# Antibody variants against a charged helical face of FlhD

This site on FlhD, a flagellar transcriptional regulator from Ralstonia pickettii, confronted a binder with both kinds of charge. Arginines lined one helix, and a run of acidic residues lay nearby, with small nonpolar patches in between. Covering charged groups costs them their water, so an antibody Fv had to offer polar partners while still packing closely.

Target sequence: MEATSLLSEIRSLNIAYLRLARRLLATDQALATTALGISQSMGEALLTLDEEACVRMAQTNLFLCRIHFDDRVLAALLAGPRLELLESPASAGKAAPAIA

Starting Fv: VH: EVQLLESGGGLVQPGGSLRLSCAASGFTFEDYIMSWVRQAPGKGLEWVSSIYSYDDYTYYADSVKGRFTISRDNSKNTLYLQMNSLRAEDTAVYYCARSDNDDYDGYSYRGVWGQGTTVTVSS VL: QAVLTQPASLSASPGASASLTCTLRSGYSVGFAHIYWYQQKPGSPPQYLLRYQSDSIKQQGSGVPSRFSGSKDASANAGILLISGLQSEDEADYYCMINYANDQVFGGGTKLTVL

All structures and binding outcomes here were computed from modelled interfaces, and none was measured. Binder residues carry HC (heavy chain) or LC (light chain), and residues without a prefix belong to FlhD. Numbering runs sequentially along each chain. Each mutant was built on and compared with the baseline, the best design up to that point, initially the starting Fv.

## The target surface from Ser41 to Arg56

Carrying HC Y52N, the binder was predicted to bind like the baseline. In CDR-H2, HC Tyr52 had rested against the target's Glu51. The asparagine kept that contact and added a hydrogen bond, but the acidic HC Asp55 now lay close to Glu51 too. Repulsion between the carboxylates, along with packing lost elsewhere, may have cancelled the new bond.

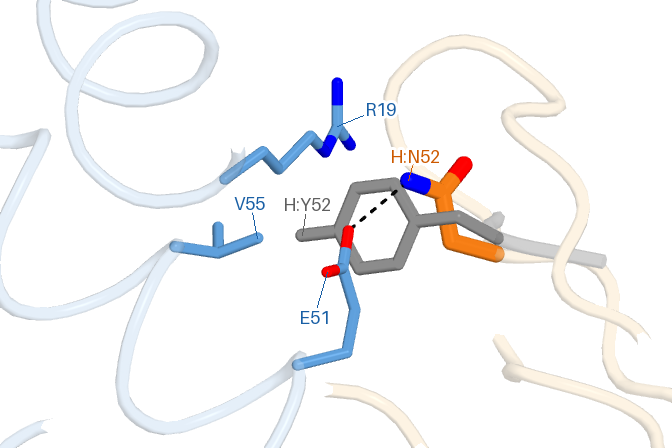
HC Y52N near target Arg19, Glu51 and Val55, with the old side chain in gray, the new one in orange and target residues in blue. Throughout, dashed lines are the polar contacts of just the one model drawn; the description keeps to bonds found in a majority of the models.

On this prediction, LC F32Y would make binding no different. LC Phe32 in CDR-L1 had covered Ser41 and Ala45, whose small side chains leave room for a ring. Tyrosine covered the same pair and added a backbone hydrogen bond with Thr48. The shared ring probably did most of the work, and phenylalanine stayed.

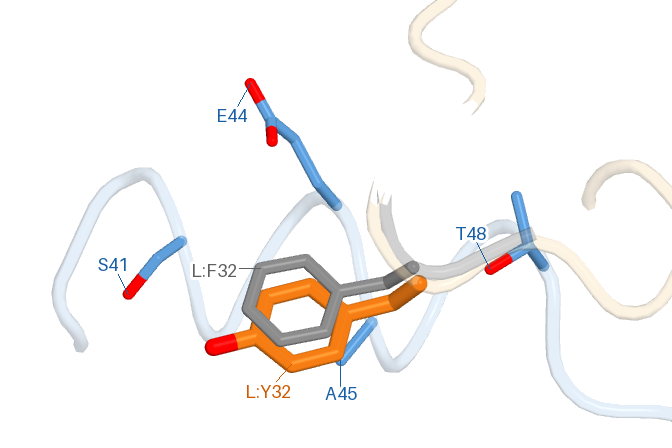
LC F32Y beside target Ser41, Glu44, Ala45 and Thr48.

For the HC G106D mutant, the modelled interface bound no differently. HC Gly106 in CDR-H3 had formed a main-chain hydrogen bond with Ala53, which aspartate exchanged for a salt bridge to Arg56. Meanwhile HC Tyr59 lost both its packing and its hydrogen bond with Glu51, which may have offset the new charge pair.

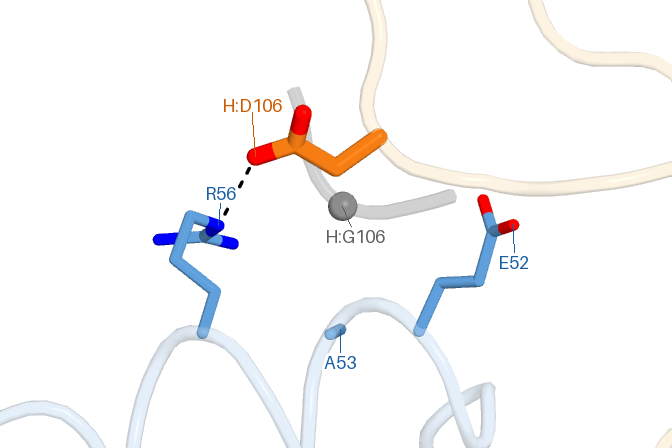
HC G106D with target Glu52, Ala53 and Arg56.

## The arginine-rich helix

Carrying HC D105G and LC N102D, the binder was expected to bind much as the baseline did. HC Asp105 had only grazed Arg56, whereas glycine made a backbone hydrogen bond to it. In CDR-L3, LC Asn102 had skimmed Arg19, Arg22 and Arg23, and aspartate settled against Arg23, but LC Ala101 lost its backbone bond to Arg22. The effects of the two changes could not be separated, and the baseline stood.

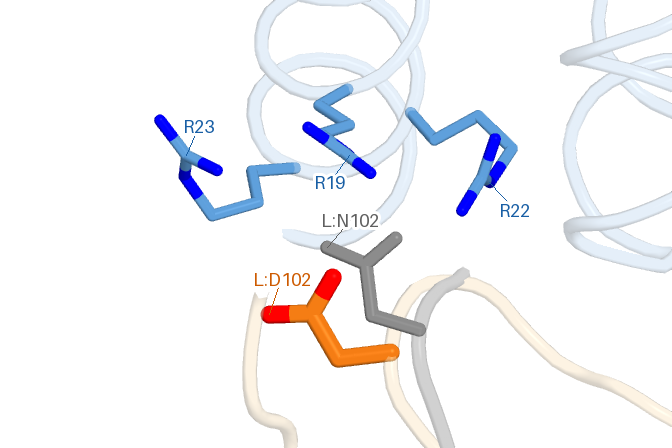
LC N102D facing target Arg19, Arg22 and Arg23.

On this prediction, HC D55W would weaken binding. HC Asp55 in CDR-H2 had formed a salt bridge with Arg19, which a bulky, neutral indole cannot do. Losing that pair was a plausible cause, although the tryptophan could not be placed reliably, so its own contacts remained unknown.

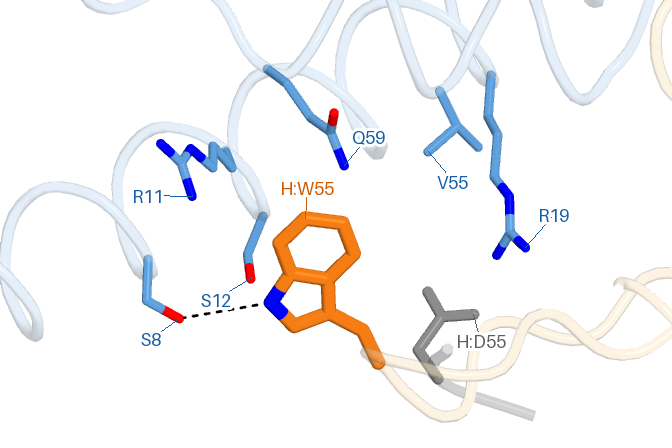
HC D55W among target residues including Arg11, Ser12 and Arg19.

## The acidic patch and the loops around it

For the HC I33S mutant, the interface was predicted to bind better. HC Ile33 in CDR-H1 had made no consistent contact with FlhD, while serine hydrogen-bonded to Glu52. HC Tyr52 also came to lie against Glu52, though HC Asn101 left it and HC Ser108 lost a hydrogen bond to Asp50. A small hydroxyl probably suited the carboxylate better than a branched hydrocarbon had. This mutant became the baseline.

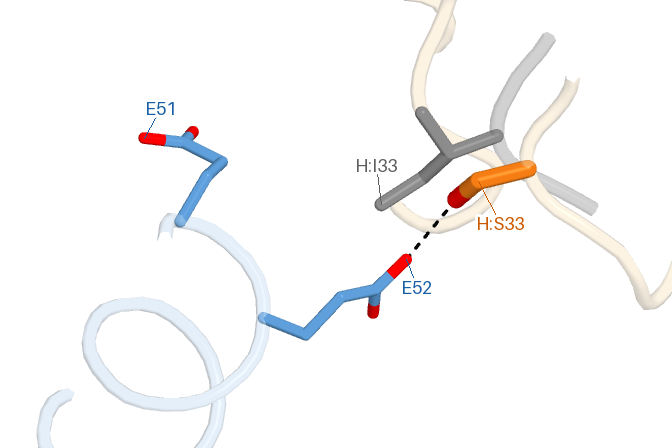
HC I33S next to target Glu51 and Glu52.

Carrying HC Y107L and LC A101Y, the binder bound worse than the baseline in the model. HC Tyr107 had lain across Leu49, Asp50 and Ala53, which leucine scarcely reached, and the neighbouring HC Gly106 lost its bond to Ala53. LC Tyr101 kept the alanine's backbone bonds to Arg22 and Leu47 and added packing against those residues, Arg23 and Ala26. Loss of the CDR-H3 ring seemed the likelier cause, but neither change was tested alone.

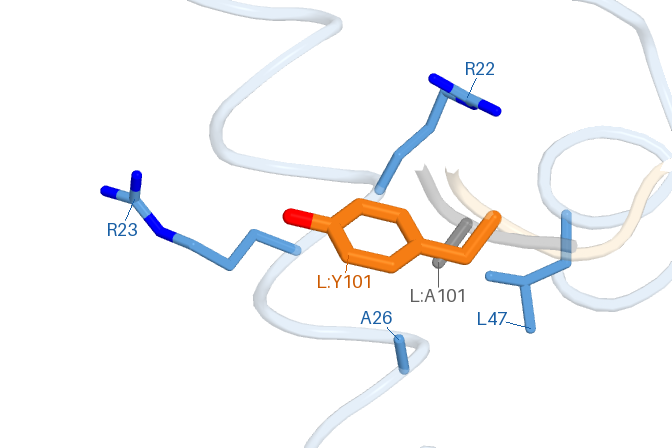
LC A101Y with target Arg22, Arg23, Ala26 and Leu47.

On this prediction, HC D105K with HC G106K would leave binding about the same. A glancing contact with Arg56 and a main-chain bond to Ala53 gave way to backbone hydrogen bonds from both lysines to Arg56. Neither amine found an acidic partner, which may explain why the added positive charge brought no benefit.

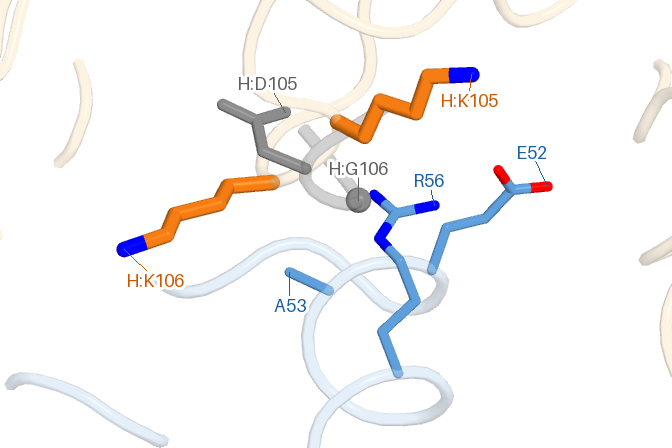
HC D105K and HC G106K near target Glu52, Ala53 and Arg56.

For the mutant combining HC Y54S and LC Y100L, the computed interface bound no differently. HC Tyr54 had packed against Ile15, Val55 and Gln59, whereas serine only brushed Arg19 and Val55. LC Leu100 took over the tyrosine's contact with Leu47. New packing of LC Tyr28 against Leu47 and a restored bond from HC Ser108 to Asp50 may have compensated for the missing HC ring.

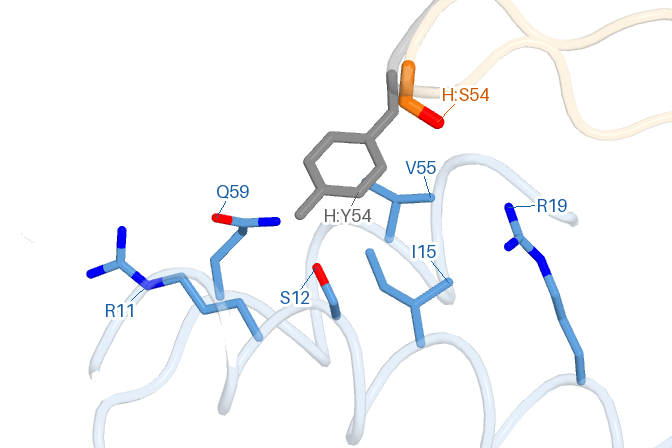
HC Y54S with target residues including Ile15, Arg19, Val55 and Gln59.

Carrying HC N101V and LC G31R, the binder was predicted to bind better than the baseline. Neither original residue had held a stable contact in that baseline. HC Val101 now packed against Glu52, as did HC Ser108, which also regained its hydrogen bond to Asp50. LC Arg31 lay at the fringe of Ser41 and Glu44. Valine may have fitted the glutamate's methylene groups, and arginine may have complemented the nearby negative charge, but the credit could not be divided. Both changes were carried forward.

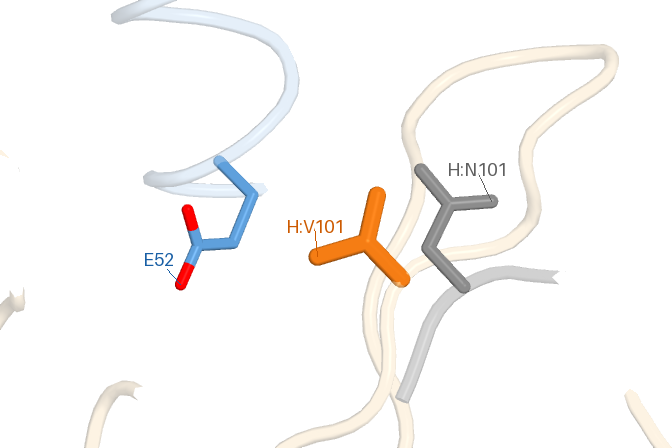
HC N101V beside target Glu52.

## The flanks of the acidic patch

On this prediction, LC F32H would make no real difference to binding. LC Phe32 had covered Ser41, Glu44 and Ala45, with a backbone bond to Thr48. Histidine preserved most of this and replaced the Ser41 packing with a hydrogen bond. Together with the earlier tyrosine, it suggested that this patch accepted flat rings of varied polarity.

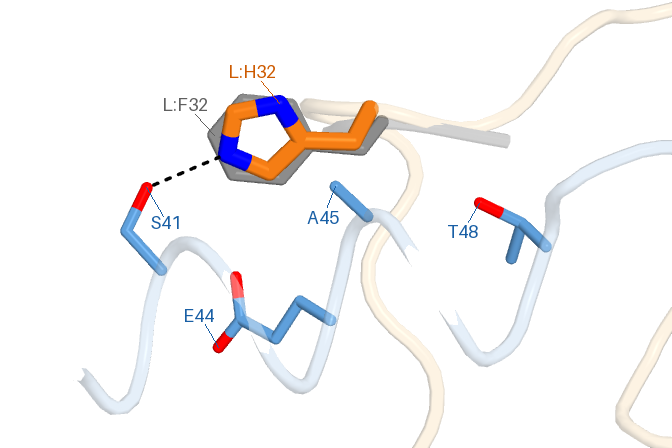
LC F32H against target Ser41, Glu44, Ala45 and Thr48.

For the mutant with HC D55I and HC S99Y, the modelled interface bound far worse. Isoleucine gave up the salt bridge to Arg19 and leaned on Ile15 instead. HC Ser99 had lightly touched Glu52, while tyrosine found no lasting contact, and LC Ala101 lost its bond to Arg22. Removing the charge pair probably hurt, as it seemed to with tryptophan, though extra bulk at the base of CDR-H3 could also have contributed.

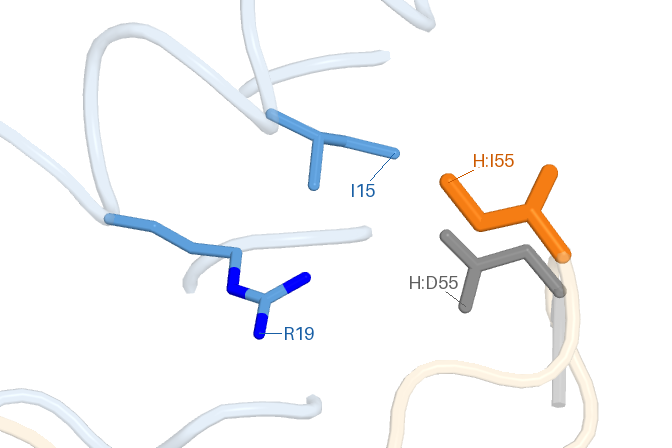
HC D55I near target Ile15 and Arg19.

Carrying HC Y104E, the binder was expected to bind like the baseline. HC Tyr104 had made a backbone bond to Arg56 in the starting Fv, but in this baseline it had no regular partner, and glutamate found none either. Lying clear of the target probably let the position tolerate such different chemistry.

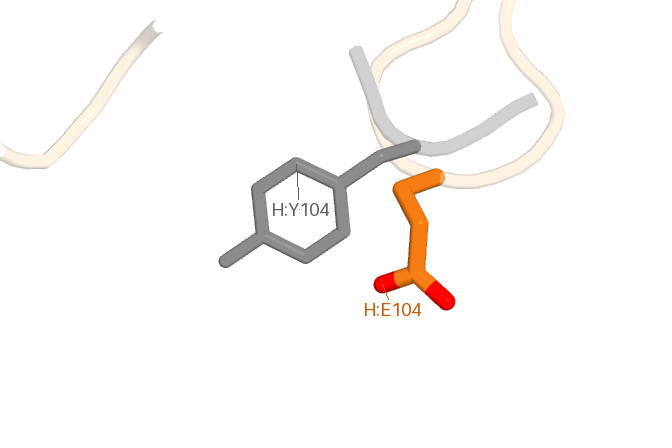
HC Y104E, with no target residue near enough to be drawn.

On this prediction, HC D55E would make binding weaker. Glutamate kept the aspartate's salt bridge to Arg19. Elsewhere HC Tyr54 gained contacts with Arg11 and Ser12, LC Arg31 paired with Glu44, and LC Ala33 came away from Thr48. These contacts did not readily explain the result. Charge alone was apparently insufficient, and the shorter aspartate may have reached Arg19 with less strain.

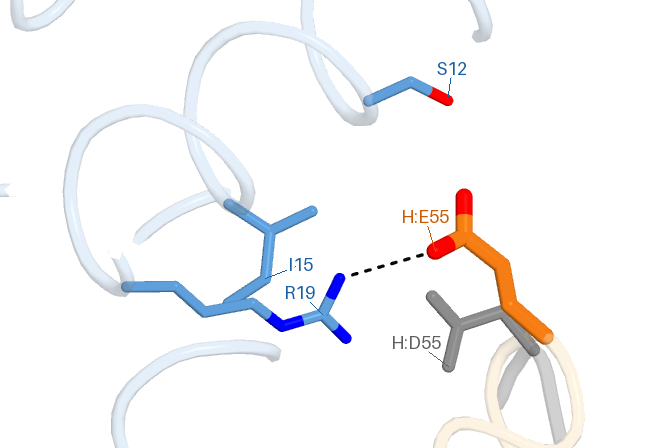
HC D55E with target Ser12, Ile15 and Arg19.

For the LC A33D mutant, the interface was computed to bind worse. LC Ala33 in CDR-L1 had set its methyl group against Thr48, and aspartate sat against the same residue without gaining a hydrogen bond or salt bridge to FlhD. The likely cost was stripping water from a carboxylate with no partner, close to an already acidic stretch of the target.

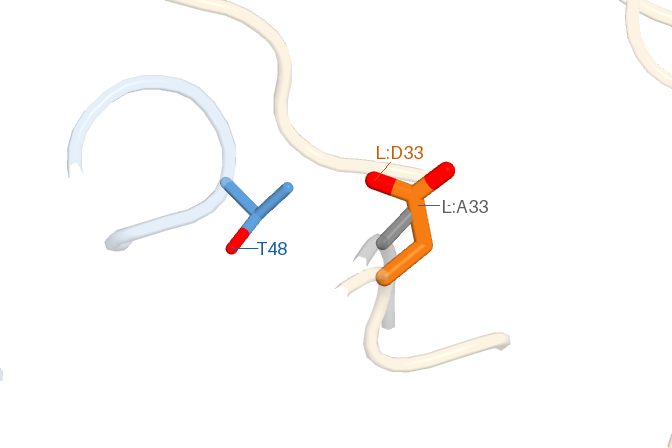
LC A33D beside target Thr48.

Carrying HC Y57W, the binder matched the baseline in predicted binding. HC Tyr57 in CDR-H2 had lain against Arg19, and tryptophan did likewise. Aromatic faces pack well against arginine, and the larger ring apparently offered nothing that tyrosine had not already supplied.

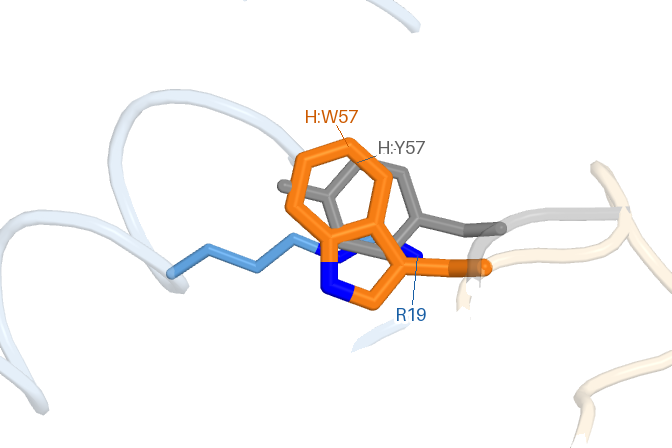
HC Y57W alongside target Arg19.

On this prediction, LC N102D alone would strengthen binding. LC Asn102 had hydrogen-bonded to Arg22 in this baseline. Aspartate instead rested against Arg23, while HC Tyr59 picked up a hydrogen bond to Arg22. No new salt bridge appeared, so the benefit may have come from broader attraction to the arginine-rich helix. The same change had brought no gain alongside HC D105G on the starting Fv, where LC Ala101 lost the Arg22 bond that it kept here, so its value seemed to depend on context. This time it was retained.

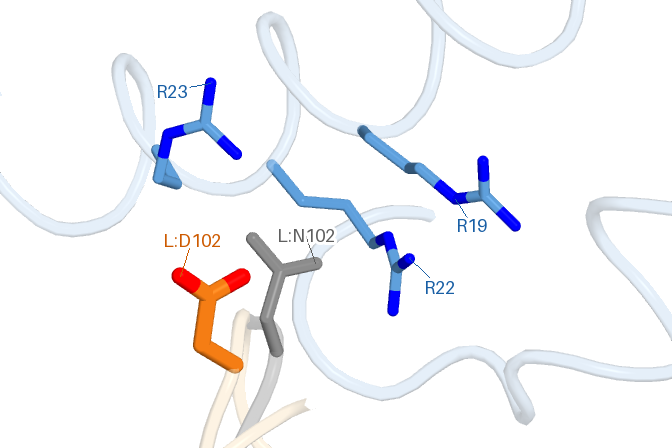
LC N102D among target Arg19, Arg22 and Arg23.

## The whole interface

The best design combined HC I33S, HC N101V, LC G31R and LC N102D. It was predicted to bind far better than the starting Fv, with moderate confidence in the modelled interface.

Final Fv: VH: EVQLLESGGGLVQPGGSLRLSCAASGFTFEDYSMSWVRQAPGKGLEWVSSIYSYDDYTYYADSVKGRFTISRDNSKNTLYLQMNSLRAEDTAVYYCARSDVDDYDGYSYRGVWGQGTTVTVSS VL: QAVLTQPASLSASPGASASLTCTLRSGYSVRFAHIYWYQQKPGSPPQYLLRYQSDSIKQQGSGVPSRFSGSKDASANAGILLISGLQSEDEADYYCMINYADDQVFGGGTKLTVL

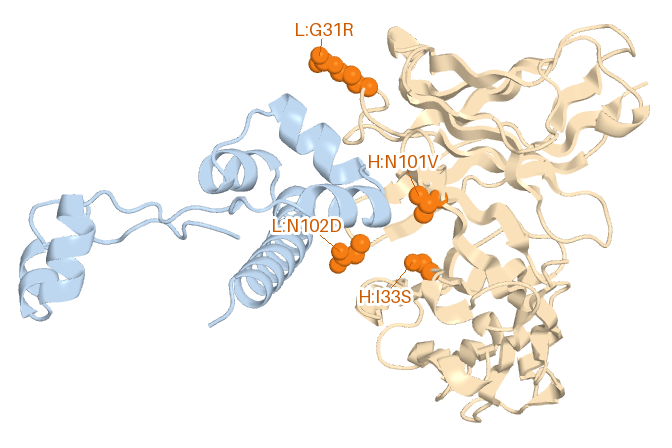
The final complex, with FlhD in pale blue, the binder in pale orange and the side chains that differ from the start as orange spheres.

Along the arginine-rich helix, the predictions favored aspartate at HC 55 to pair with Arg19, an aromatic ring at HC 57 to lie against that arginine, and aspartate at LC 102 beside Arg23. Over the acidic patch, they favored neutral hydrogen-bond donors and close packing: HC Ser33 at Glu52, HC Tyr59 at Glu51, HC Ser108 at Asp50 and probably the ring of HC Tyr107 across Leu49, Asp50 and Ala53. HC Val101 and LC Arg31 were supported only as a pair. Between these regions, the preferred design placed a ring at LC 32, a small neutral residue at LC 33 and the backbone of LC 101 against Arg22 and Leu47.

The predictions argued against replacing HC Asp55, even with glutamate, against putting an acid beside Thr48, and against combining a smaller HC 107 with a bulkier LC 101. New charges at HC 104 to 106 were tolerated but brought no predicted gain.